Mutating a minibinder against a LacI family regulator

The target was a LacI family DNA-binding transcriptional regulator from Desulfobulbales, possibly a single domain of it: MSDFWLEILRRQAEANGRSTVARELGVSASTISLVLADKYPAATDSIEARVMAIYGRDGLIHCPELGEVTPATCVACWERAHKIGVRCGNPATIRLHKACMKCDLRK

The starting design was a 79-residue minibinder: SVAELSEEQYEELMRDLREIYREEMGHRPSPEEVDRLLRFHIALVYYAAYLRAPEGDYTDEDVRREAREHLRDYLRFHQ

Computed backbone of the complex, before any changes:
Amino acid sequence: MSDFWLEILRRQAEANGRSTVARELGVSASTISLVLADKYPAATDSIEARVMAIYGRDGLIHCPELGEVTPATCVACWERAHKIGVRCGNPATIRLHKACMKCDLRK
Amino acid sequence: SVAELSEEQYEELMRDLREIYREEMGHRPSPEEVDRLLRFHIALVYYAAYLRAPEGDYTDEDVRREAREHLRDYLRFHQ
Repeated sequence: MSDFWLEILRRQAEANGRSTVARELGVSASTISLVLADKYPAATDSIEARVMAIYGRDGLIHCPELGEVTPATCVACWERAHKIGVRCGNPATIRLHKACMKCDLRK
Repeated sequence: SVAELSEEQYEELMRDLREIYREEMGHRPSPEEVDRLLRFHIALVYYAAYLRAPEGDYTDEDVRREAREHLRDYLRFHQ
């Protein structure tokens, strides 16, 4: 399972503040903080669904090399970069793989 | 900074949270287990307040408000 919904949530909270995000999602600011800290004491499926419903259409990931991409595309590139590495391929591929190796979007 | 609740303020919060629990769950299966759950959730609210402390002061009123709101989220999402 990907935790890209958490990265979307984290980015929204960093950009707009936890109180604003809490209001937009209809939950408490404490809920947001606990979820982002990986301390929420129950399944997060309902919270994930709200994050994706409200932010998911605008939740494309900005990749410095590829532009706006879906989370699935981002994961695929990250996995390929870690499997193939940074020493093979044309210059654009090597640049992409180096960027993926430094990227904090994957945990 | 995060304000500490006095013993009296803490017990007042526990009474409020018991009422919220009754409103959302419709009954109280075990007073001891309910109180343990509520104390656990108060601790989580303090942890969340600590994470938010750099954004400003966190008063006793903020703690109590967040405890009530957090408990309602939890009970409604995880019934």

The site centred on the target helix carrying A29, S30, T31, S33 and L34, flanked by loops at V27–S28 and K39–A43. Neighbouring target helices supplied R18 and S19, and S46 and R50. The binder met this surface with its second and third helices. Every structure here was predicted, and every statement about binding was inferred from those predictions, with nothing measured. Each round mutated the working design, the best binder so far, which at first was the starting design.

Round 1 introduced A48L and E55D in helix 2, and the model judged the variant less likely to bind. Binder A48 had nestled against target S30 and L34, while E55 formed a salt bridge with target R18. The variant could not be placed reliably. Leucine may have crowded the target helix, or the shorter aspartate may have fallen short of the arginine.

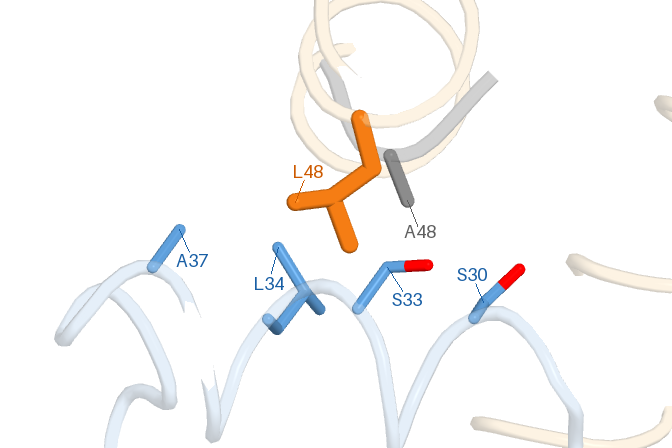
A48L overlaid on the earlier pose near target S30, S33 and L34, with the old side chain gray, the new one orange and target residues blue. Only one of the repeated predictions is pictured each time, with dashes for its possible hydrogen bonds; the text counts only contacts that most of the models share.

Round 2, E66D and F77V in helix 3, made binding far less likely by the model. Binder E66 had hydrogen-bonded to the side chain and backbone of target S30, and F77 had lain against target V27, S46 and R50. No dependable pose emerged. Both replacements were smaller, so lost reach at either position was a plausible cause.

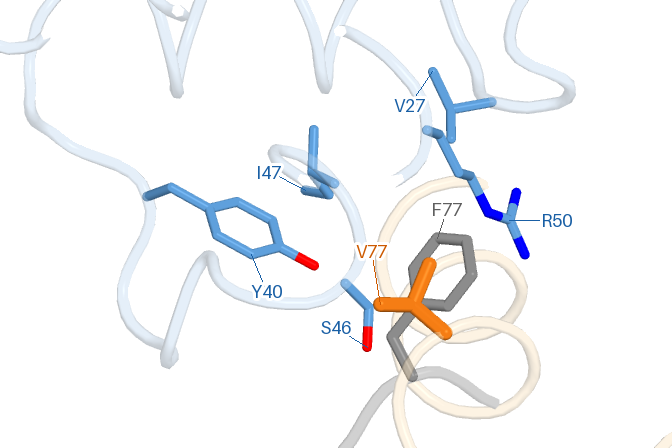
F77V among target V27, Y40, S46, I47 and R50.

With V45I and Y47E in round 3, the design was predicted less likely to bind. In helix 2, V45 had only grazed target S30, whereas Y47 had rested on target K39. Glutamate could in principle pair with that lysine, but no trustworthy pose supported this. Losing the ring's broad surface may have mattered more than gaining a charge.

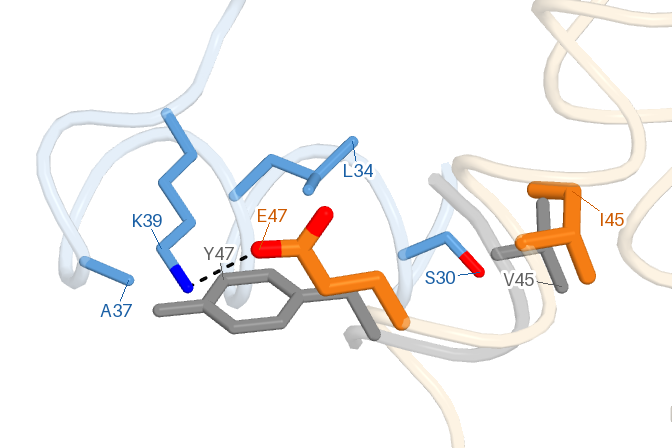
Y47E and V45I beside target S30, L34, A37 and K39.

Round 4 combined Y47A and E66L, which the model rated far less likely to bind. Alanine removed the ring that had met target K39, and leucine's side chain could not replace the hydrogen bonds to target S30. Either loss could explain why the binder's position became uncertain.

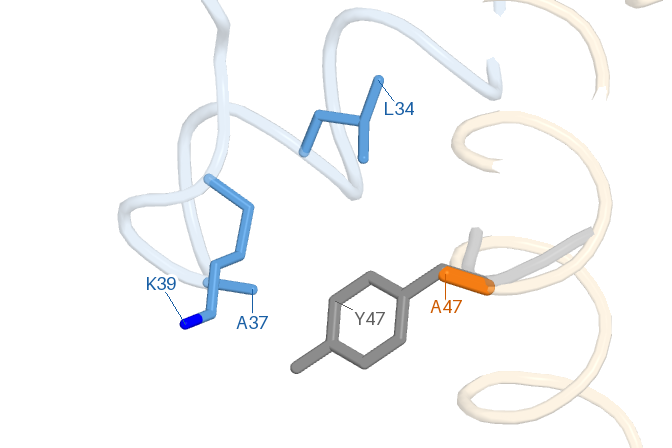
Y47A overlaid on the earlier pose, with target L34, A37 and K39.

A48K and L51F followed in round 5, and predicted binding became far less likely. These helix 2 positions had faced the central target helix, A48 touching target S30 and L34 and L51 touching target S33. A long lysine and a bulky ring may have held the helices apart, though the variant gave no reliable pose to check.

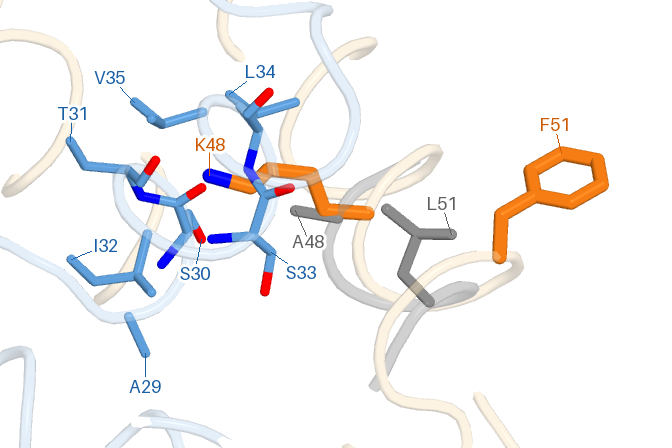
L51F and A48K overlaid on the earlier pose, along target A29 to V35.

In round 6, A48G and E69M left the design far less likely to bind, according to the model. Glycine removed the methyl group that had touched target S30 and L34, and it also tends to loosen helices. Binder E69, in helix 3, had merely brushed target S28. That made glycine the likelier cause, but the mutations were not separated and the new pose was uncertain.

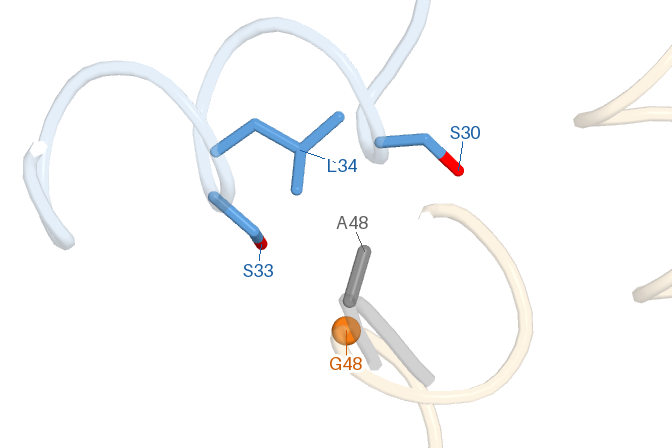
A48G overlaid on the earlier pose, facing target S30, S33 and L34.

Round 7 brought E55Q and D73P, and the model found binding far less likely. Binder D73, in helix 3, had touched target V27 and hydrogen-bonded to target S28, backbone included, and T31. Proline's side chain could make no such bonds and might have kinked the helix, while glutamine removed the charge paired with target R18. No credible complex was predicted, and the starting sequence remained the working design.

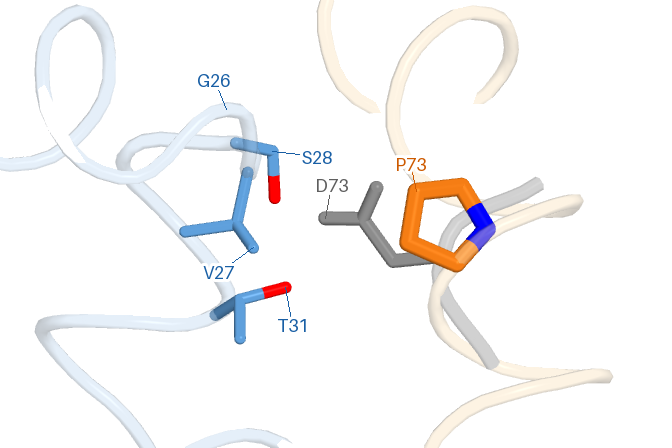
D73P overlaid on the earlier pose, near target G26, V27, S28 and T31.

Round 8 combined L51D and H78N, which the model rated more likely to bind. Binder position 51 exchanged a contact with target S33 for a salt bridge with target R18. In helix 3, H78 had hydrogen-bonded to target Y40 and the A43 backbone, whereas N78 simply rested on target A42. Binder Y47 also gained contact with target A37. The new charge pair may have outweighed the lost hydrogen bonds, although neither mutation was tested alone. Both entered the working design.

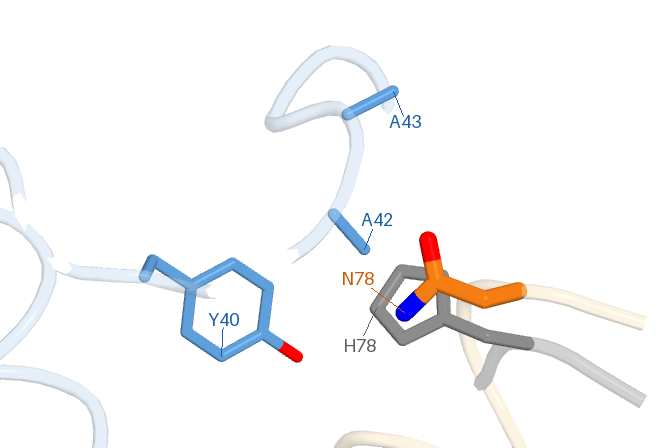
H78N beside target Y40, A42 and A43.

After H70W and N78F in round 9, the design was far less likely to bind by the model. Binder H70, in helix 3, had sat at the edge of contact with target S28, S30, T31, L34 and Y40, and that gap may have been too narrow for tryptophan. Phenylalanine might also have fitted poorly by target A42. Without a reliable pose, both remained guesses.

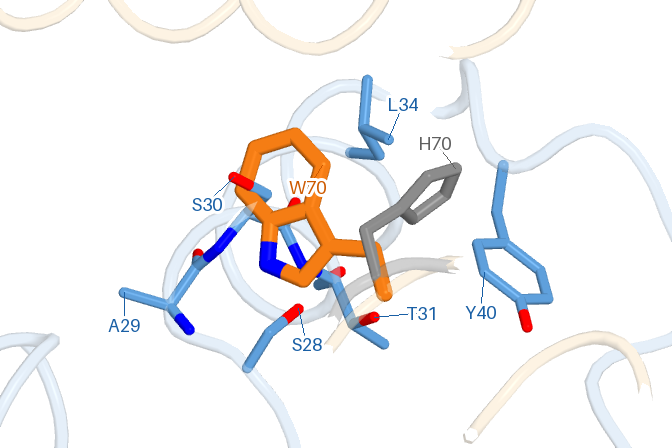
H70W overlaid on the earlier pose, among target S28, S30, T31, L34 and Y40.

Round 10, Y47F and D51L, made predicted binding far less likely. Binder Y47 had lain across target L34, A37 and K39, and phenylalanine lacked only its hydroxyl. Restoring leucine at binder position 51 removed the acid paired with target R18. That was the larger chemical change, but the pose was unresolved and a role for the hydroxyl could not be excluded.

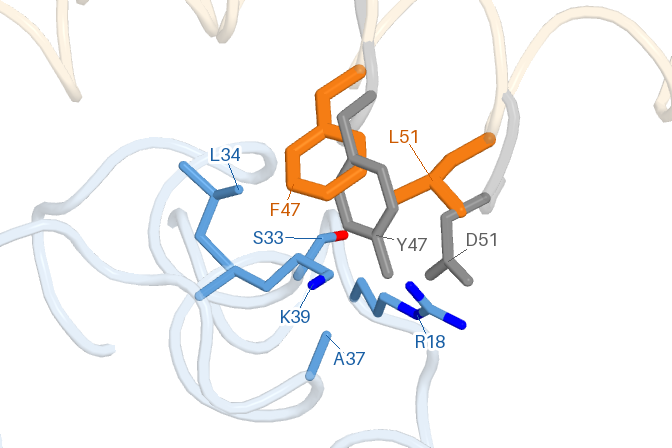
Y47F and D51L overlaid on the earlier pose, with target R18, S33, L34, A37 and K39.

E24H and Y47W came in round 11, and the model judged the variant more likely to bind. Binder position 24, in helix 1, had no lasting contact with the target before or after. W47 met the same target residues as tyrosine had, L34, A37 and K39, so the contacts alone did not explain the gain. The larger ring may have covered their nonpolar carbons more fully. Both mutations were carried forward.

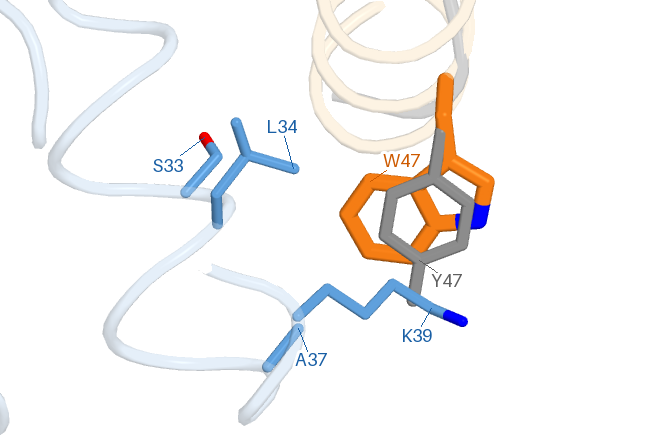
Y47W beside target S33, L34, A37 and K39.

Round 12 introduced D51Q and F77H, giving a design predicted far less likely to bind. Neutral glutamine could not keep the salt bridge to target R18. Binder F77 had sat among target V27, S46, I47 and R50, a partly hydrophobic patch that probably suited the smaller, more polar histidine less well. The model found no convincing placement.

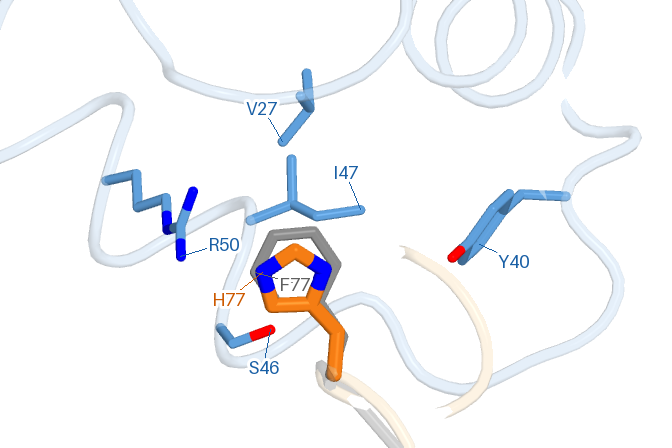
F77H among target V27, Y40, S46, I47 and R50.

With L44I and F77T in round 13, binding was far less likely by the model. In helix 2, L44 had touched target L34 and P41, and isoleucine, which branches nearer the backbone, may have spoiled that fit. Threonine offered much less surface to target V27 and I47. The pose was uncertain, but valine, histidine and threonine at binder position 77 had now all accompanied large setbacks, suggesting that the phenyl ring mattered.

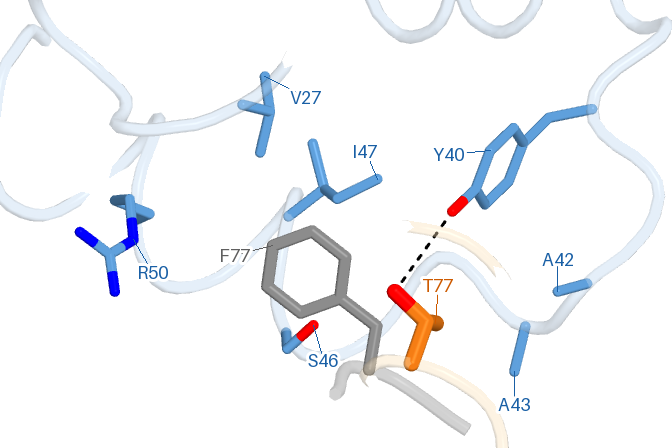
F77T near target V27, Y40, S46, I47 and R50.

Round 14 paired A48M with D73F, and the model put the variant far less likely to bind. Methionine added bulk where alanine had sat close to target S30. Phenylalanine removed the carboxylate that had bonded to target S28 and T31, offering those polar groups only hydrocarbon. Crowding or unsatisfied hydrogen bonds could explain the lack of a dependable pose.

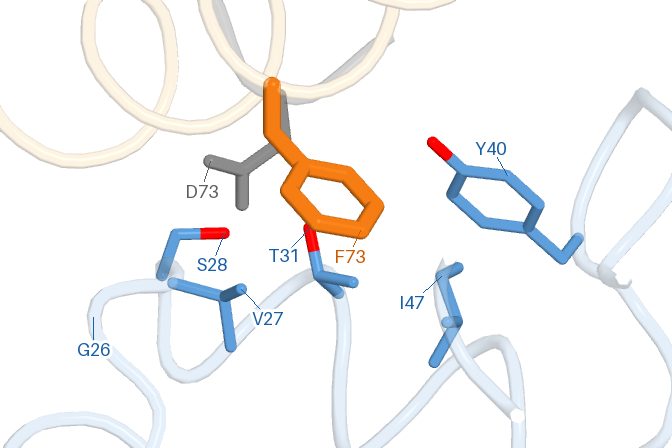
D73F overlaid on the earlier pose, near target V27, S28, T31 and Y40.

In round 15, D51E and Y74H made the design far less likely to bind, as modelled. Binder E51 kept the salt bridge with target R18. In helix 3, however, Y74 had rested on target P41 and A42, and H74 only skimmed that loop. The contacts pointed to lost packing at binder position 74, though a cost from the longer acid was also possible.

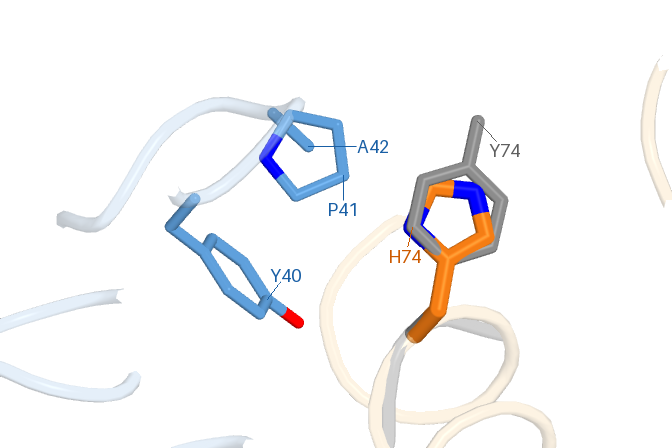
Y74H beside target Y40, P41 and A42.

Round 16 brought R52L and E69D, and predicted binding became more likely. In helix 2, R52 had lain against target R18 and A29. Leucine kept those contacts and added target S33, to which binder D51 now also hydrogen-bonded. D69, like the glutamate before it, scarcely reached target S28. Removing a positive charge beside target R18 may have helped, but the two mutations' effects were not separated. Both were kept.

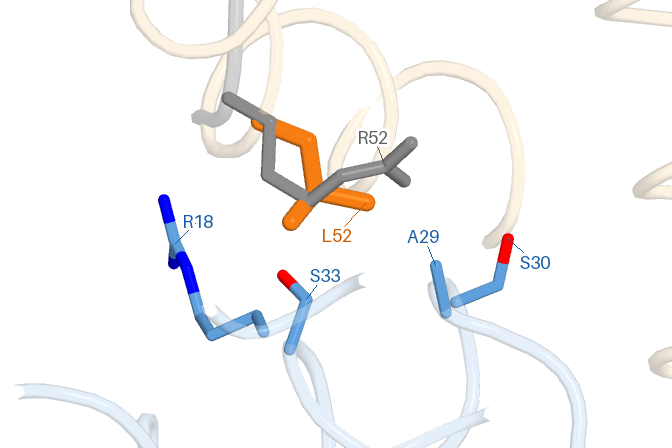
R52L beside target R18, A29, S30 and S33.

The best design overall carried E24H, Y47W, L51D, R52L, E69D and H78N. By the model it was far more likely to bind than the starting design, and its interface was predicted with confidence.

Its sequence was: SVAELSEEQYEELMRDLREIYREHMGHRPSPEEVDRLLRFHIALVYWAAYDLAPEGDYTDEDVRREARDHLRDYLRFNQ

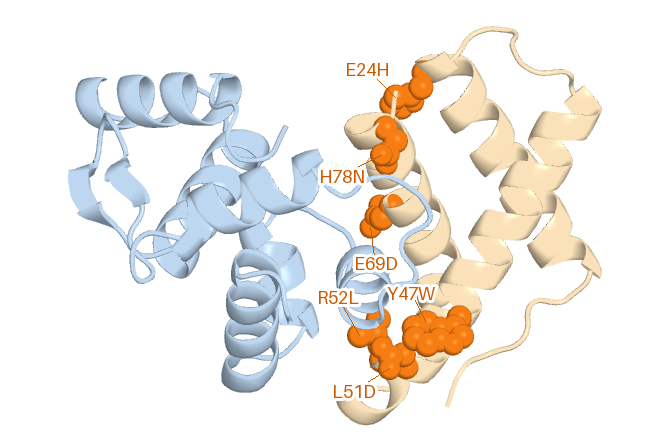
The whole final complex, with the target pale blue, the binder pale orange and side chains that differ from the start as orange spheres.

Because mutations always came in pairs, the preferences at single positions remained inferences. On binder helix 2, the predictions favored acids at D51 and E55 to pair with target R18, with an uncharged L52 alongside. They favored a large aromatic at W47 over target L34, A37 and K39, and a small alanine at position 48 against the central target helix. The hydrophobic binder residues F40 and L44 covered target P41.

On helix 3, the favored design used the carboxylates of E66 and D73 to hydrogen-bond with the target's S28–T31 stretch. It kept aromatic rings at Y74, on target P41 and A42, and at F77, on the patch around target V27 and I47. Binder N78 touched target A42, and R76 bonded to the backbones of target G26 and R106, although it lay near the like charge of target R50.

The predictions argued against larger residues or glycine at binder position 48, tryptophan at 70, shortening or removing the acid at 66, replacing the acid at 73 with proline or a ring, neutralizing D51, and shrinking the aromatics at 47, 74 and 77. Overall they favored acids facing the target's R18 and its serine and threonine hydroxyls, broad rings on its nonpolar patches, and little added bulk where the helices met.